The target is RutF, a flavin reductase of the DIM6/NTAB family (an NADH-FMN oxidoreductase) from Pseudomonadota, or possibly one domain of it.

Target sequence: MPPKLTVVLDKATSTRALVEGSGTFVIQVPTAAQLHLTHAVGTRSLADEPDKLARAGVELFAREGHDLPFVAGCSAWLACRLIPEPHNQNTYDLFIGEVVAAWADTRVFSDGHWHFENADPSLRSLHYIAGGQFYAIGESLTV

Starting binder, a 113-residue nanobody: QVQLQESGGGLVQAGGSLRLSCAASGNTSLLFYMGWYRQAPGKEREFVAAILRSGYAKYADSVKGRFTISRDNAKNTVYLQMNSLKPEDTAVYYCASLASGYWGQGTQVTVSS

Predicted complex (target, then binder):
């Protein structure tokens, strides 16, 4: 079975409308170097500010076979097909995606493993808290 | 790297119709979401309609049922069919590539009462 994931998309967002209309989306994993653009794009609606990505310095690219905008500089990208679940979507704003393709930046991912320790710290992944506060992924720990 | 050129604007009586076209050239692989926006004098630019490459379309409430957006992916052209025009539809209409942030120079639509 292909990998699956979930995302919560508020009814008022432009993203939800696009996902419902297209049946596809891409999960994009930003790096610490993308801190400011990550915050800027997360605080404004695309419908209200159609050029918000360009103003935030976002550079897009296309991948053959996927009619989706990909953000340059991310550490990973997951192209997804929506699995329709009307009750979950209508009641809980919960969307289930099937991962149909994935890519990762080889500076931080190789041989099936993440290797942030050998790369510039600006390539570390972000964890959003609230109110504009983020943490970067910490040191690798092994059991 | 993308150029957008609108055409089809003009003067029309209330109740009439116009069809706008937007021809794209350059790196057309970046034309994910295409849309139309409009700006009346002294007002903020507002969303009118958008269309995905798949043909899925979304409209502002003020134009829903009167306007139809379409695209011909082979010709890299987006259309806005405007029916039952009202004087309040008077504006400069802009074609846009939403996510990638390219804009046309605009075409004037004037609806006389």
């Amino acid at each position: 079975m292909p990998p699956k994931l979930t995302v919560v998309l508020d009814k008022a967002t432009s993203t939800r409308a696009l996902v419902e209309g297209s049946g596809t989306f891409v999960i994009q994993v930003p790096t610490a170097a993308q801190l400011h653009l990550t915050h800027a794009v997360g605080t404004r609606s695309l419908a209200d500010e159609p050029d918000k990505l360009a103003r935030a310095g976002v550079e897009l690219f296309a991948r053959e076979g996927h009619d989706l905008p990909f953000v340059a500089g991310c550490s990973a990208w997951l192209a997804c097909r929506l699995i329709p679940e009307p009750h979950n979507q209508n009641t809980y704003d919960l969307f289930i995606g099937e991962v149909v393709a994935a890519w990762a930046d080889t500076r931080v991912f190789s041989d099936g493993h993440w290797h942030f320790e050998n790369a510039d710290p600006s390539l570390r992944s972000l964890h959003y808290i609230a109110g504009g506060q983020f943490y970067a992924i910490g040191e690798s720990l092994t059991v | 790297q993308v150029q957008l050129q609108e055409s089809g604007g003009g003067l029309v009586q209330a109740g009439g119709s116009l069809r706008l076209s937007c021809a794209a050239s350059g790196n057309t692989s970046l034309l994910f979401y295409m849309g139309w926006y409009r700006q009346a004098p002294g007002k903020e630019r507002e969303f009118v309609a958008a269309i995905l490459r798949s043909g899925y379309a979304k409209y502002a409430d003020s134009v829903k049922g009167r306007f139809t957006i379409s695209r011909d992916n082979a010709k890299n052209t987006v259309y806005l069919q405007m029916n039952s025009l009202k004087p309040e539809d008077t504006a400069v209409y802009y074609c846009a590539s939403l996510a990638s942030g390219y804009w046309g120079q605009g075409t004037q639509v004037t609806v006389s009462s």

The site on the target spans helical residues Ser14, Ala17, Leu18, Gly21, Ser22, Asp51, Leu53 and Ala54, and loop residues Leu46, Ala47, Pro50, Leu60 to Ala62 and His66 to Pro69. Numbering is sequential along each chain, with no antibody scheme applied. All structures here are predicted, and every verdict on binding is computed from them, not measured.

Substitutions are always in the nanobody. Each mutant is made from, and compared with, the incumbent, meaning the best design so far.

We begin with Tyr56Ala, in CDR2, where the tyrosine lies against the target's Gly21. Predicted binding is diminished, and the mutant cannot be placed with confidence. Glycine leaves a flat patch on a helix, which the ring may help to cover in this design.

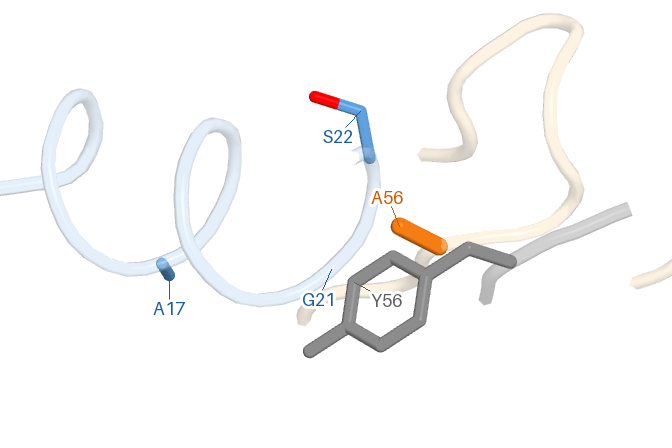
Tyr56Ala, with the old side chain in gray, the new one in orange, and target residues Ala17, Gly21 and Ser22 in blue. Each close-up shows one of several predicted models, with close polar atoms joined by dashes; the description keeps to bonds found in a majority of the models.

Arg53, also in CDR2, packs against the target's Asp67 and forms a salt bridge with it. With Arg53His, the modelled complex seems more loosely bound, and its arrangement is uncertain. Histidine, shorter and mostly uncharged, probably cannot replace that pairing.

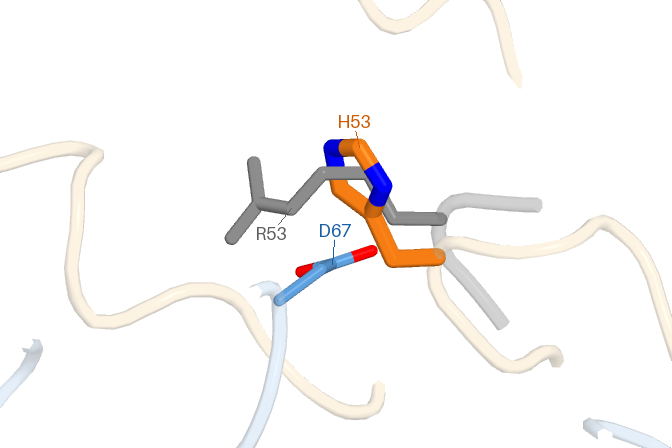
Arg53His beside target Asp67.

The neighbouring Leu52 touches the target's Ser22. Engineered into the incumbent, Leu52Tyr is predicted to loosen binding. No dependable structure emerges, but the larger, stiffer ring may be hard to accommodate.

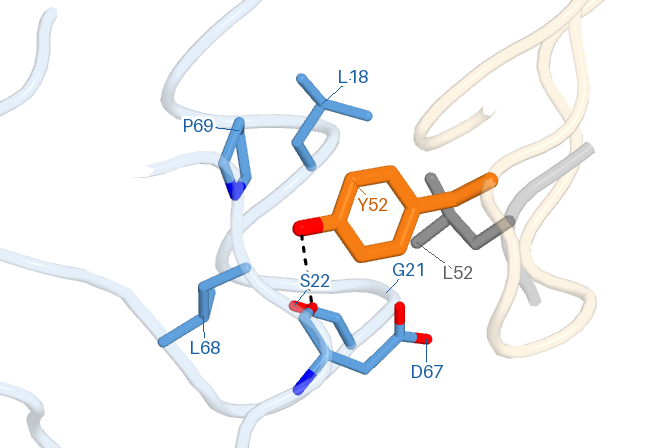
Leu52Tyr among target Leu18, Gly21, Ser22 and Asp67 to Pro69.

Next come Phe32Leu, Arg53Gly and Tyr56His together. Phe32, in CDR1, rests on the target's Ala62, Leu68 and Pro69, while Arg53 meets Asp67 and Tyr56 meets Gly21. The computed interaction is weakened, with no clear docking. Hydrophobic surface and a salt bridge go at once, so the blame cannot be divided.

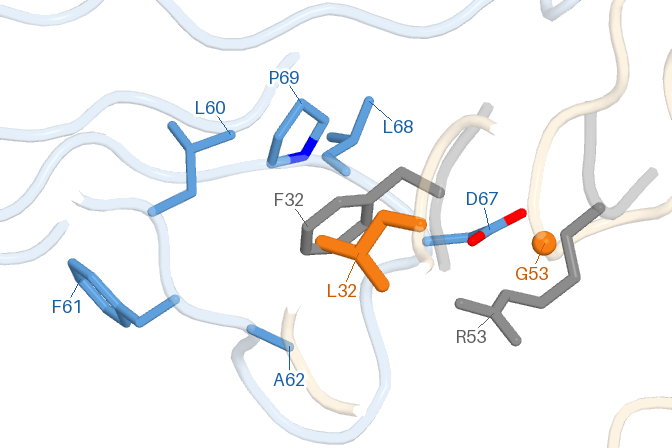
Phe32Leu and Arg53Gly, with target Leu60 to Ala62 and Asp67 to Pro69.

Here Phe32Val is examined alone, replacing the ring that lies on the target's Ala62, Leu68 and Pro69. Predicted binding is diminished, and the placement is unreliable. Valine is hydrophobic too, but likely too short to span this patch.

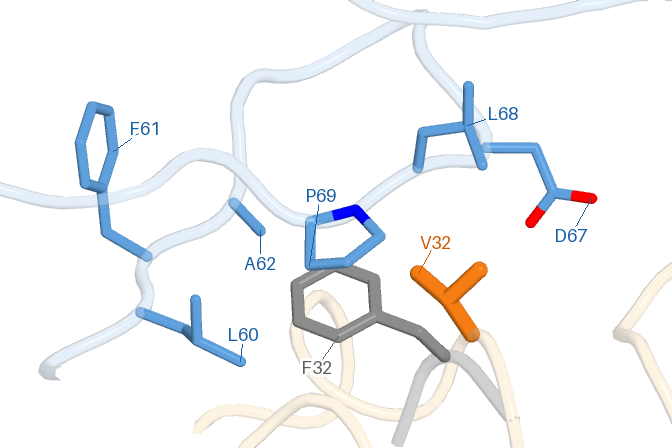
Phe32Val facing target Leu60 to Ala62 and Asp67 to Pro69.

Lys58, in CDR2, packs against the target's Ala17. With Lys58Ala, the modelled complex seems less tightly bound and has no settled geometry. Lysine's carbon chain may supply packing that a methyl group cannot.

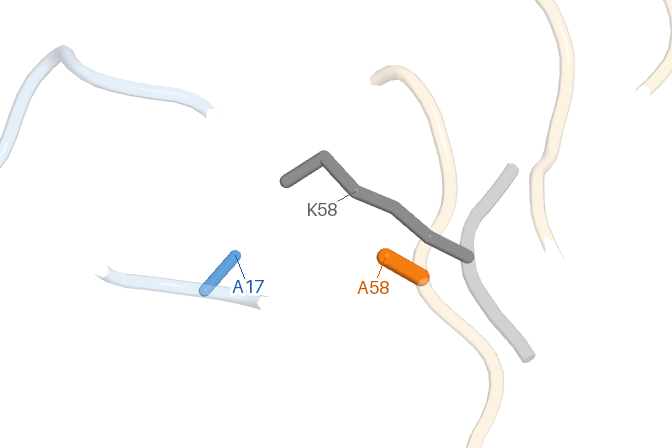
Lys58Ala next to target Ala17.

Tyr56Asp, Ala99Asn and Ser100Thr are combined next. Tyr56 covers the target's Gly21; in CDR3, Ala99 sits on the target's Pro69 and Ser100 grazes its Ala54 and Leu60. The set is predicted to loosen binding, leaving no trustworthy pose. Polar groups facing nonpolar surface could be costly, though no substitution is isolated.

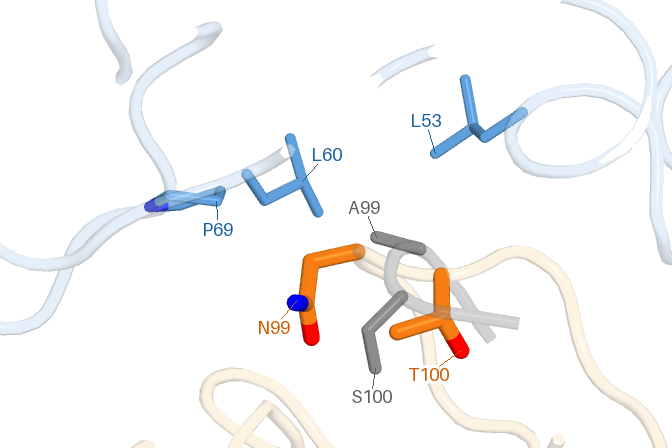
Ala99Asn and Ser100Thr near target Leu53, Leu60 and Pro69.

Ser100Thr by itself adds a methyl group to the serine that skims the target's Ala54 and Leu60. The computed interaction is roughly preserved, so the incumbent stays. Threonine lightly touches these residues and Pro50, and the binder's Leu30 now meets the target's Phe61. Such a small change seems easily absorbed.

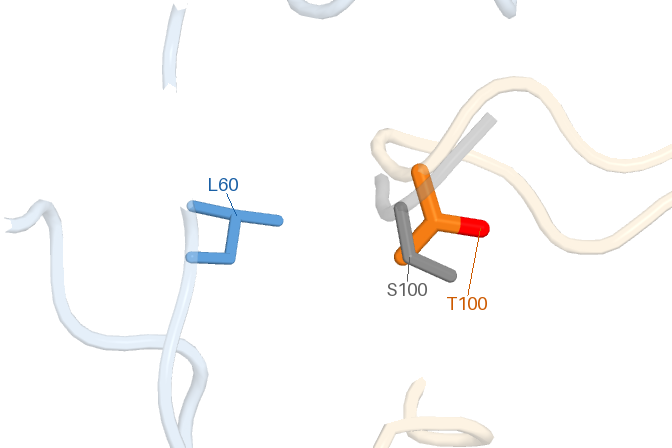
Ser100Thr beside target Leu60.

Now consider Phe32Tyr, Arg53Gly and Ser54Met. Phe32 lies on the target's Ala62, Leu68 and Pro69, Arg53 pairs with its Asp67, and Ser54 brushes the same aspartate. Predicted binding is diminished, and the new contacts cannot be read reliably. Losing the arginine is one plausible cause among several.

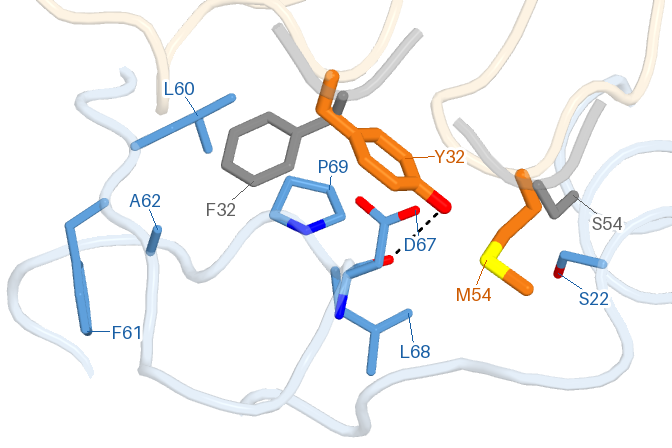
Phe32Tyr and Ser54Met, with target Ser22, Leu60 to Ala62 and Asp67 to Pro69.

Phe32Leu, Lys58Phe and Ser100Met alter, respectively, the contact with the target's Ala62, Leu68 and Pro69, the packing on its Ala17, and the faint touch on its Ala54 and Leu60. The modelled complex seems more loosely bound, its orientation unresolved. All the new side chains are hydrophobic, which suggests that shape matters as well.

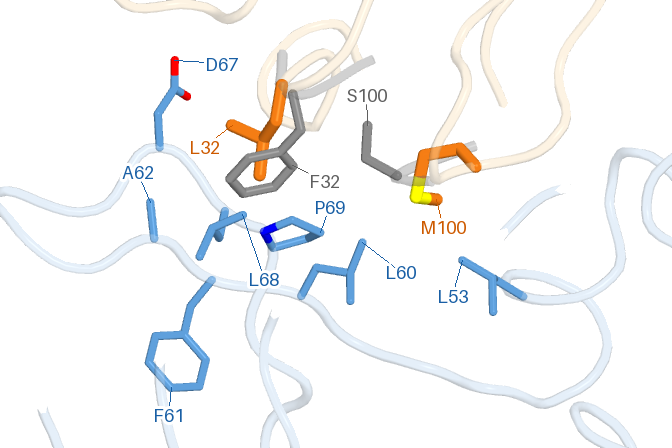
Phe32Leu and Ser100Met, with target Leu53, Leu60 to Ala62 and Asp67 to Pro69.

Ser100Tyr puts a ring where serine just reaches the target's Ala54 and Leu60. It is predicted to loosen binding, and no convincing complex forms. Since threonine is tolerated, the likely problem is bulk.

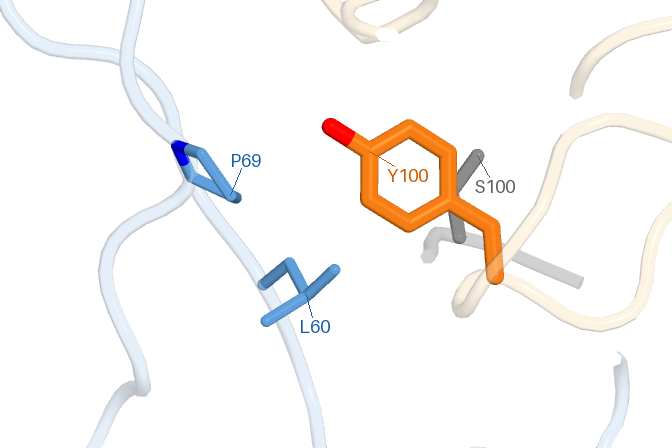
Ser100Tyr near target Leu60 and Pro69.

Lys58Leu replaces the lysine lying against the target's Ala17. The computed interaction is strengthened, and this mutant becomes the incumbent. Leucine keeps the Ala17 contact, while the binder's Leu30 gains packing on the target's Leu60. Leucine probably offers the carbon surface that alanine lacks, without bringing a charge to a nonpolar patch.

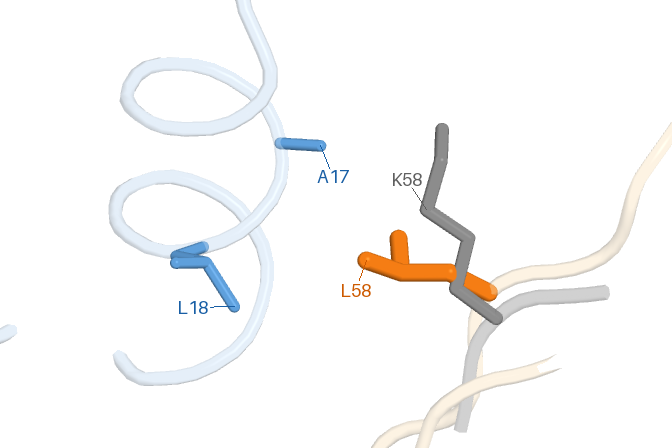
Lys58Leu against target Ala17 and Leu18.

Here Arg53Met, Leu58Tyr and Gly101Tyr are examined. Arg53 pairs with the target's Asp67, Leu58 rests on its Ala17, and Gly101, in CDR3, lies at the fringe of its Pro50 and Asp51. Predicted binding is greatly diminished, with no credible docking. The lost charge or crowding by either ring could be responsible.

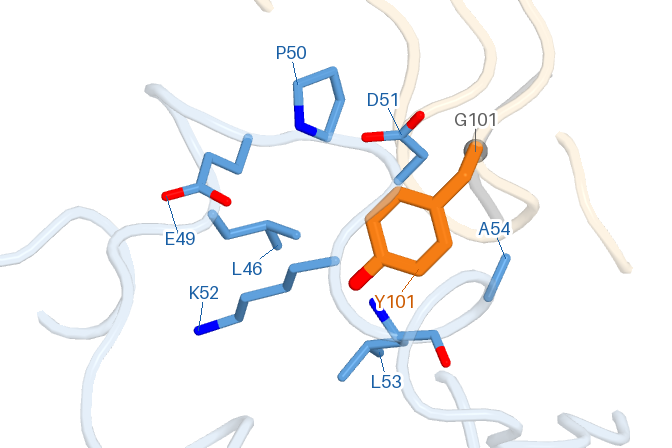
Gly101Tyr laid onto the earlier design's pose, with target Leu46 and Glu49 to Ala54.

Ser29, in CDR1, makes only glancing contact with the target's Ala62. With Ser29Thr, the modelled complex seems about as tightly bound, and the incumbent is kept. Threonine touches Ala62 just as lightly, consistent with a peripheral position.

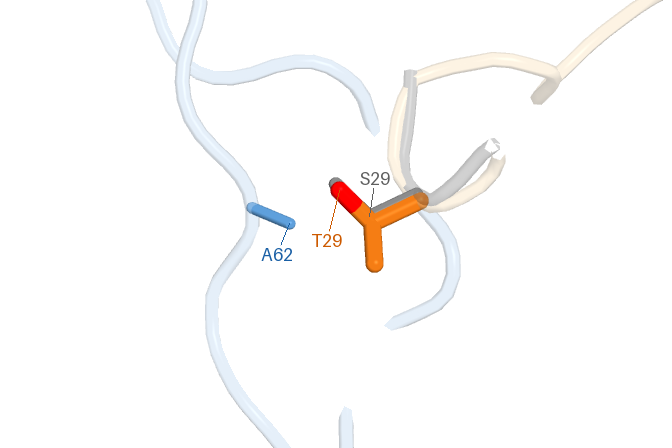
Ser29Thr beside target Ala62.

Tyr33Leu, Tyr56Ala and Ser100Thr now go into the incumbent together. Tyr33, in CDR1, packs against the target's Leu18, Leu46 and Pro69; Tyr56 covers its Gly21; and Ser100 skims its Pro50, Ala54 and Leu60. The combination is predicted to tighten binding greatly, and it becomes the incumbent, retaining Leu58.

Leu33 only grazes the target's Leu46, Ala56 packs on Gly21 and Ser22, and Thr100 brushes Ala54 and Leu60. Elsewhere, the binder's Phe32 gains the target's Asp67, framework Phe47 gains Ala47, and Leu58 gains Ser14, while Leu52 leaves Ser22. Removing both tyrosines may let the nanobody settle differently against the site. Recall that Tyr56Ala alone is unfavorable in the starting design, so its effect appears to depend on context. Tyr33Leu is never tested alone and cannot claim the credit.

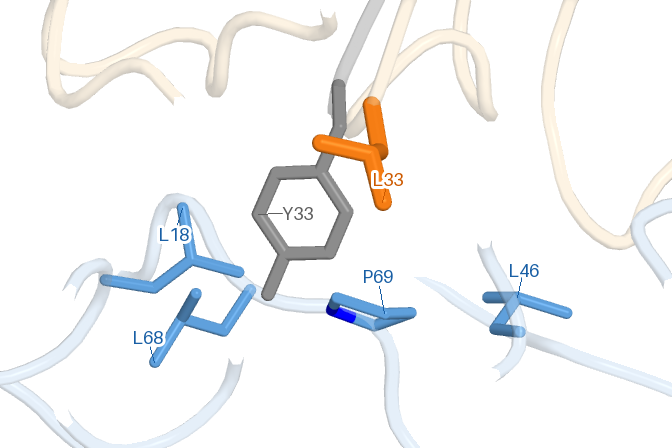
Tyr33Leu among target Leu18, Leu46, Leu68 and Pro69.

Next are Arg53Asn, Ser54Asn and Ala99Val. In the incumbent, Arg53 packs on the target's Asp67, Ser54 grazes its Ser22, and Ala99 packs on its Leu46 while sharing a backbone-to-backbone hydrogen bond with its Pro50. The computed interaction is greatly weakened. Asn53 still meets Asp67, and Asn54 brushes Ser22 and Thr24, but Val99 moves to Leu60, losing both Leu46 and the hydrogen bond. The branched valine may displace CDR3, although losing the arginine could also matter.

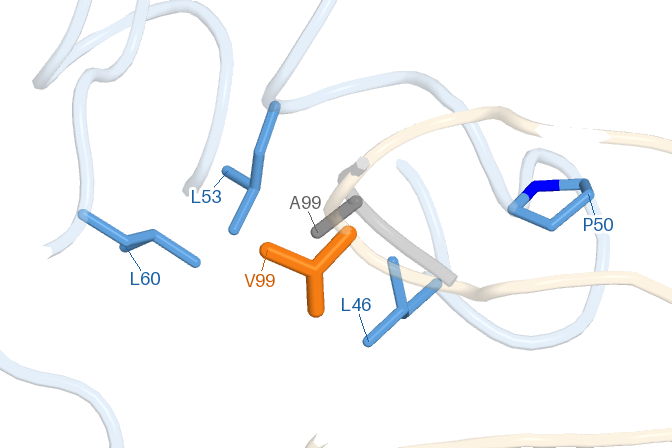
Ala99Val with target Leu46, Pro50, Leu53 and Leu60.

Here Ser54Glu, Leu58Asn and Leu98Gly are examined. Ser54 skims the target's Ser22, Leu58 packs on its Ser14 and Leu18, and Leu98, in CDR3, lies against its Leu46. Predicted binding is sharply diminished, and the binder's position becomes uncertain. Giving up both leucines plausibly strips away hydrophobic packing, though the added charge may contribute.

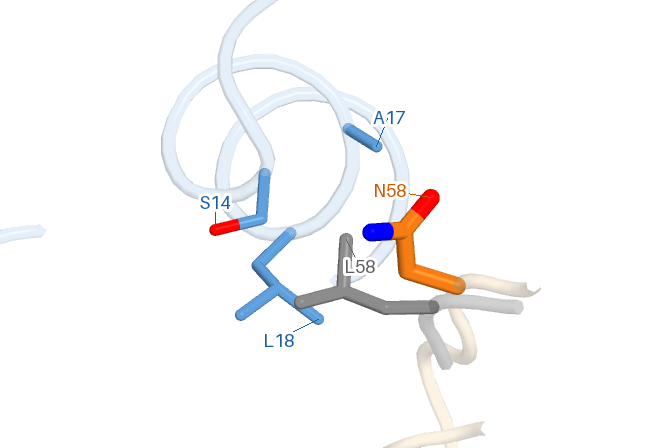
Leu58Asn facing target Ser14, Ala17 and Leu18.

The best design overall carries Tyr33Leu, Tyr56Ala, Lys58Leu and Ser100Thr. Its predicted binding is far better than that of the start, although the modelled interface is only moderately confident.

Final sequence: QVQLQESGGGLVQAGGSLRLSCAASGNTSLLFLMGWYRQAPGKEREFVAAILRSGAALYADSVKGRFTISRDNAKNTVYLQMNSLKPEDTAVYYCASLATGYWGQGTQVTVSS

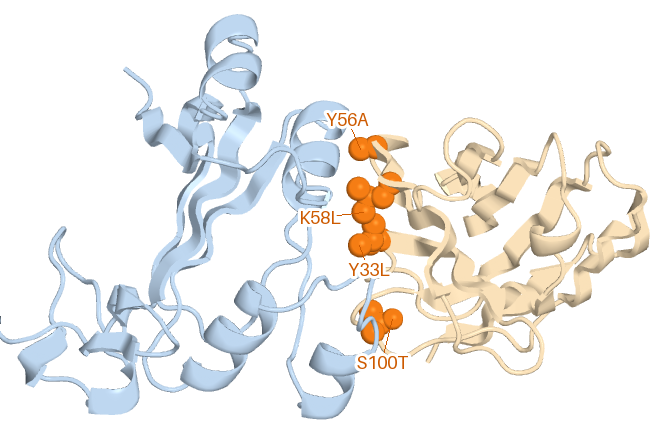
The whole final complex, with the target in pale blue, the binder in pale orange, and side chains that differ from the start as orange spheres.

What does this target want? The predictions favor mostly nonpolar side chains of the right size. On the target's helix, the binder's Leu58 covers Ser14 and Leu18, Leu52 meets Leu18, and Ala56 fits against Gly21 and Ser22. Leucine at 58 is the only gain shown in isolation; alanine at 56 is favored only in the design that also has Leu33, Leu58 and Thr100.

On the target's loops, the predictions favor the binder's Phe32 over Ala62 and Asp67 to Pro69, and Arg53 beside Asp67, although the final model shows packing there without the original salt bridge. The binder's Leu30 covers Leu60 and Phe61, and its Leu98 and Ala99 meet Leu46, with the small alanine hydrogen bonding through its backbone to Pro50. The framework contributes too, though it is never varied: Tyr37 hydrogen bonds to the backbone of the target's Ala47, Phe47 packs on that residue, and Trp103 packs on Pro50 and hydrogen bonds to Asp51.

Serine and threonine serve about equally at binder positions 29 and 100. The predictions disfavor tyrosine at 52 or 100, valine at 32, histidine at 53 and alanine at 58. On the weaker evidence of combined substitutions, they also argue against other replacements of Arg53, enlarging Ala99 or Gly101, and giving up the leucines at 58 and 98.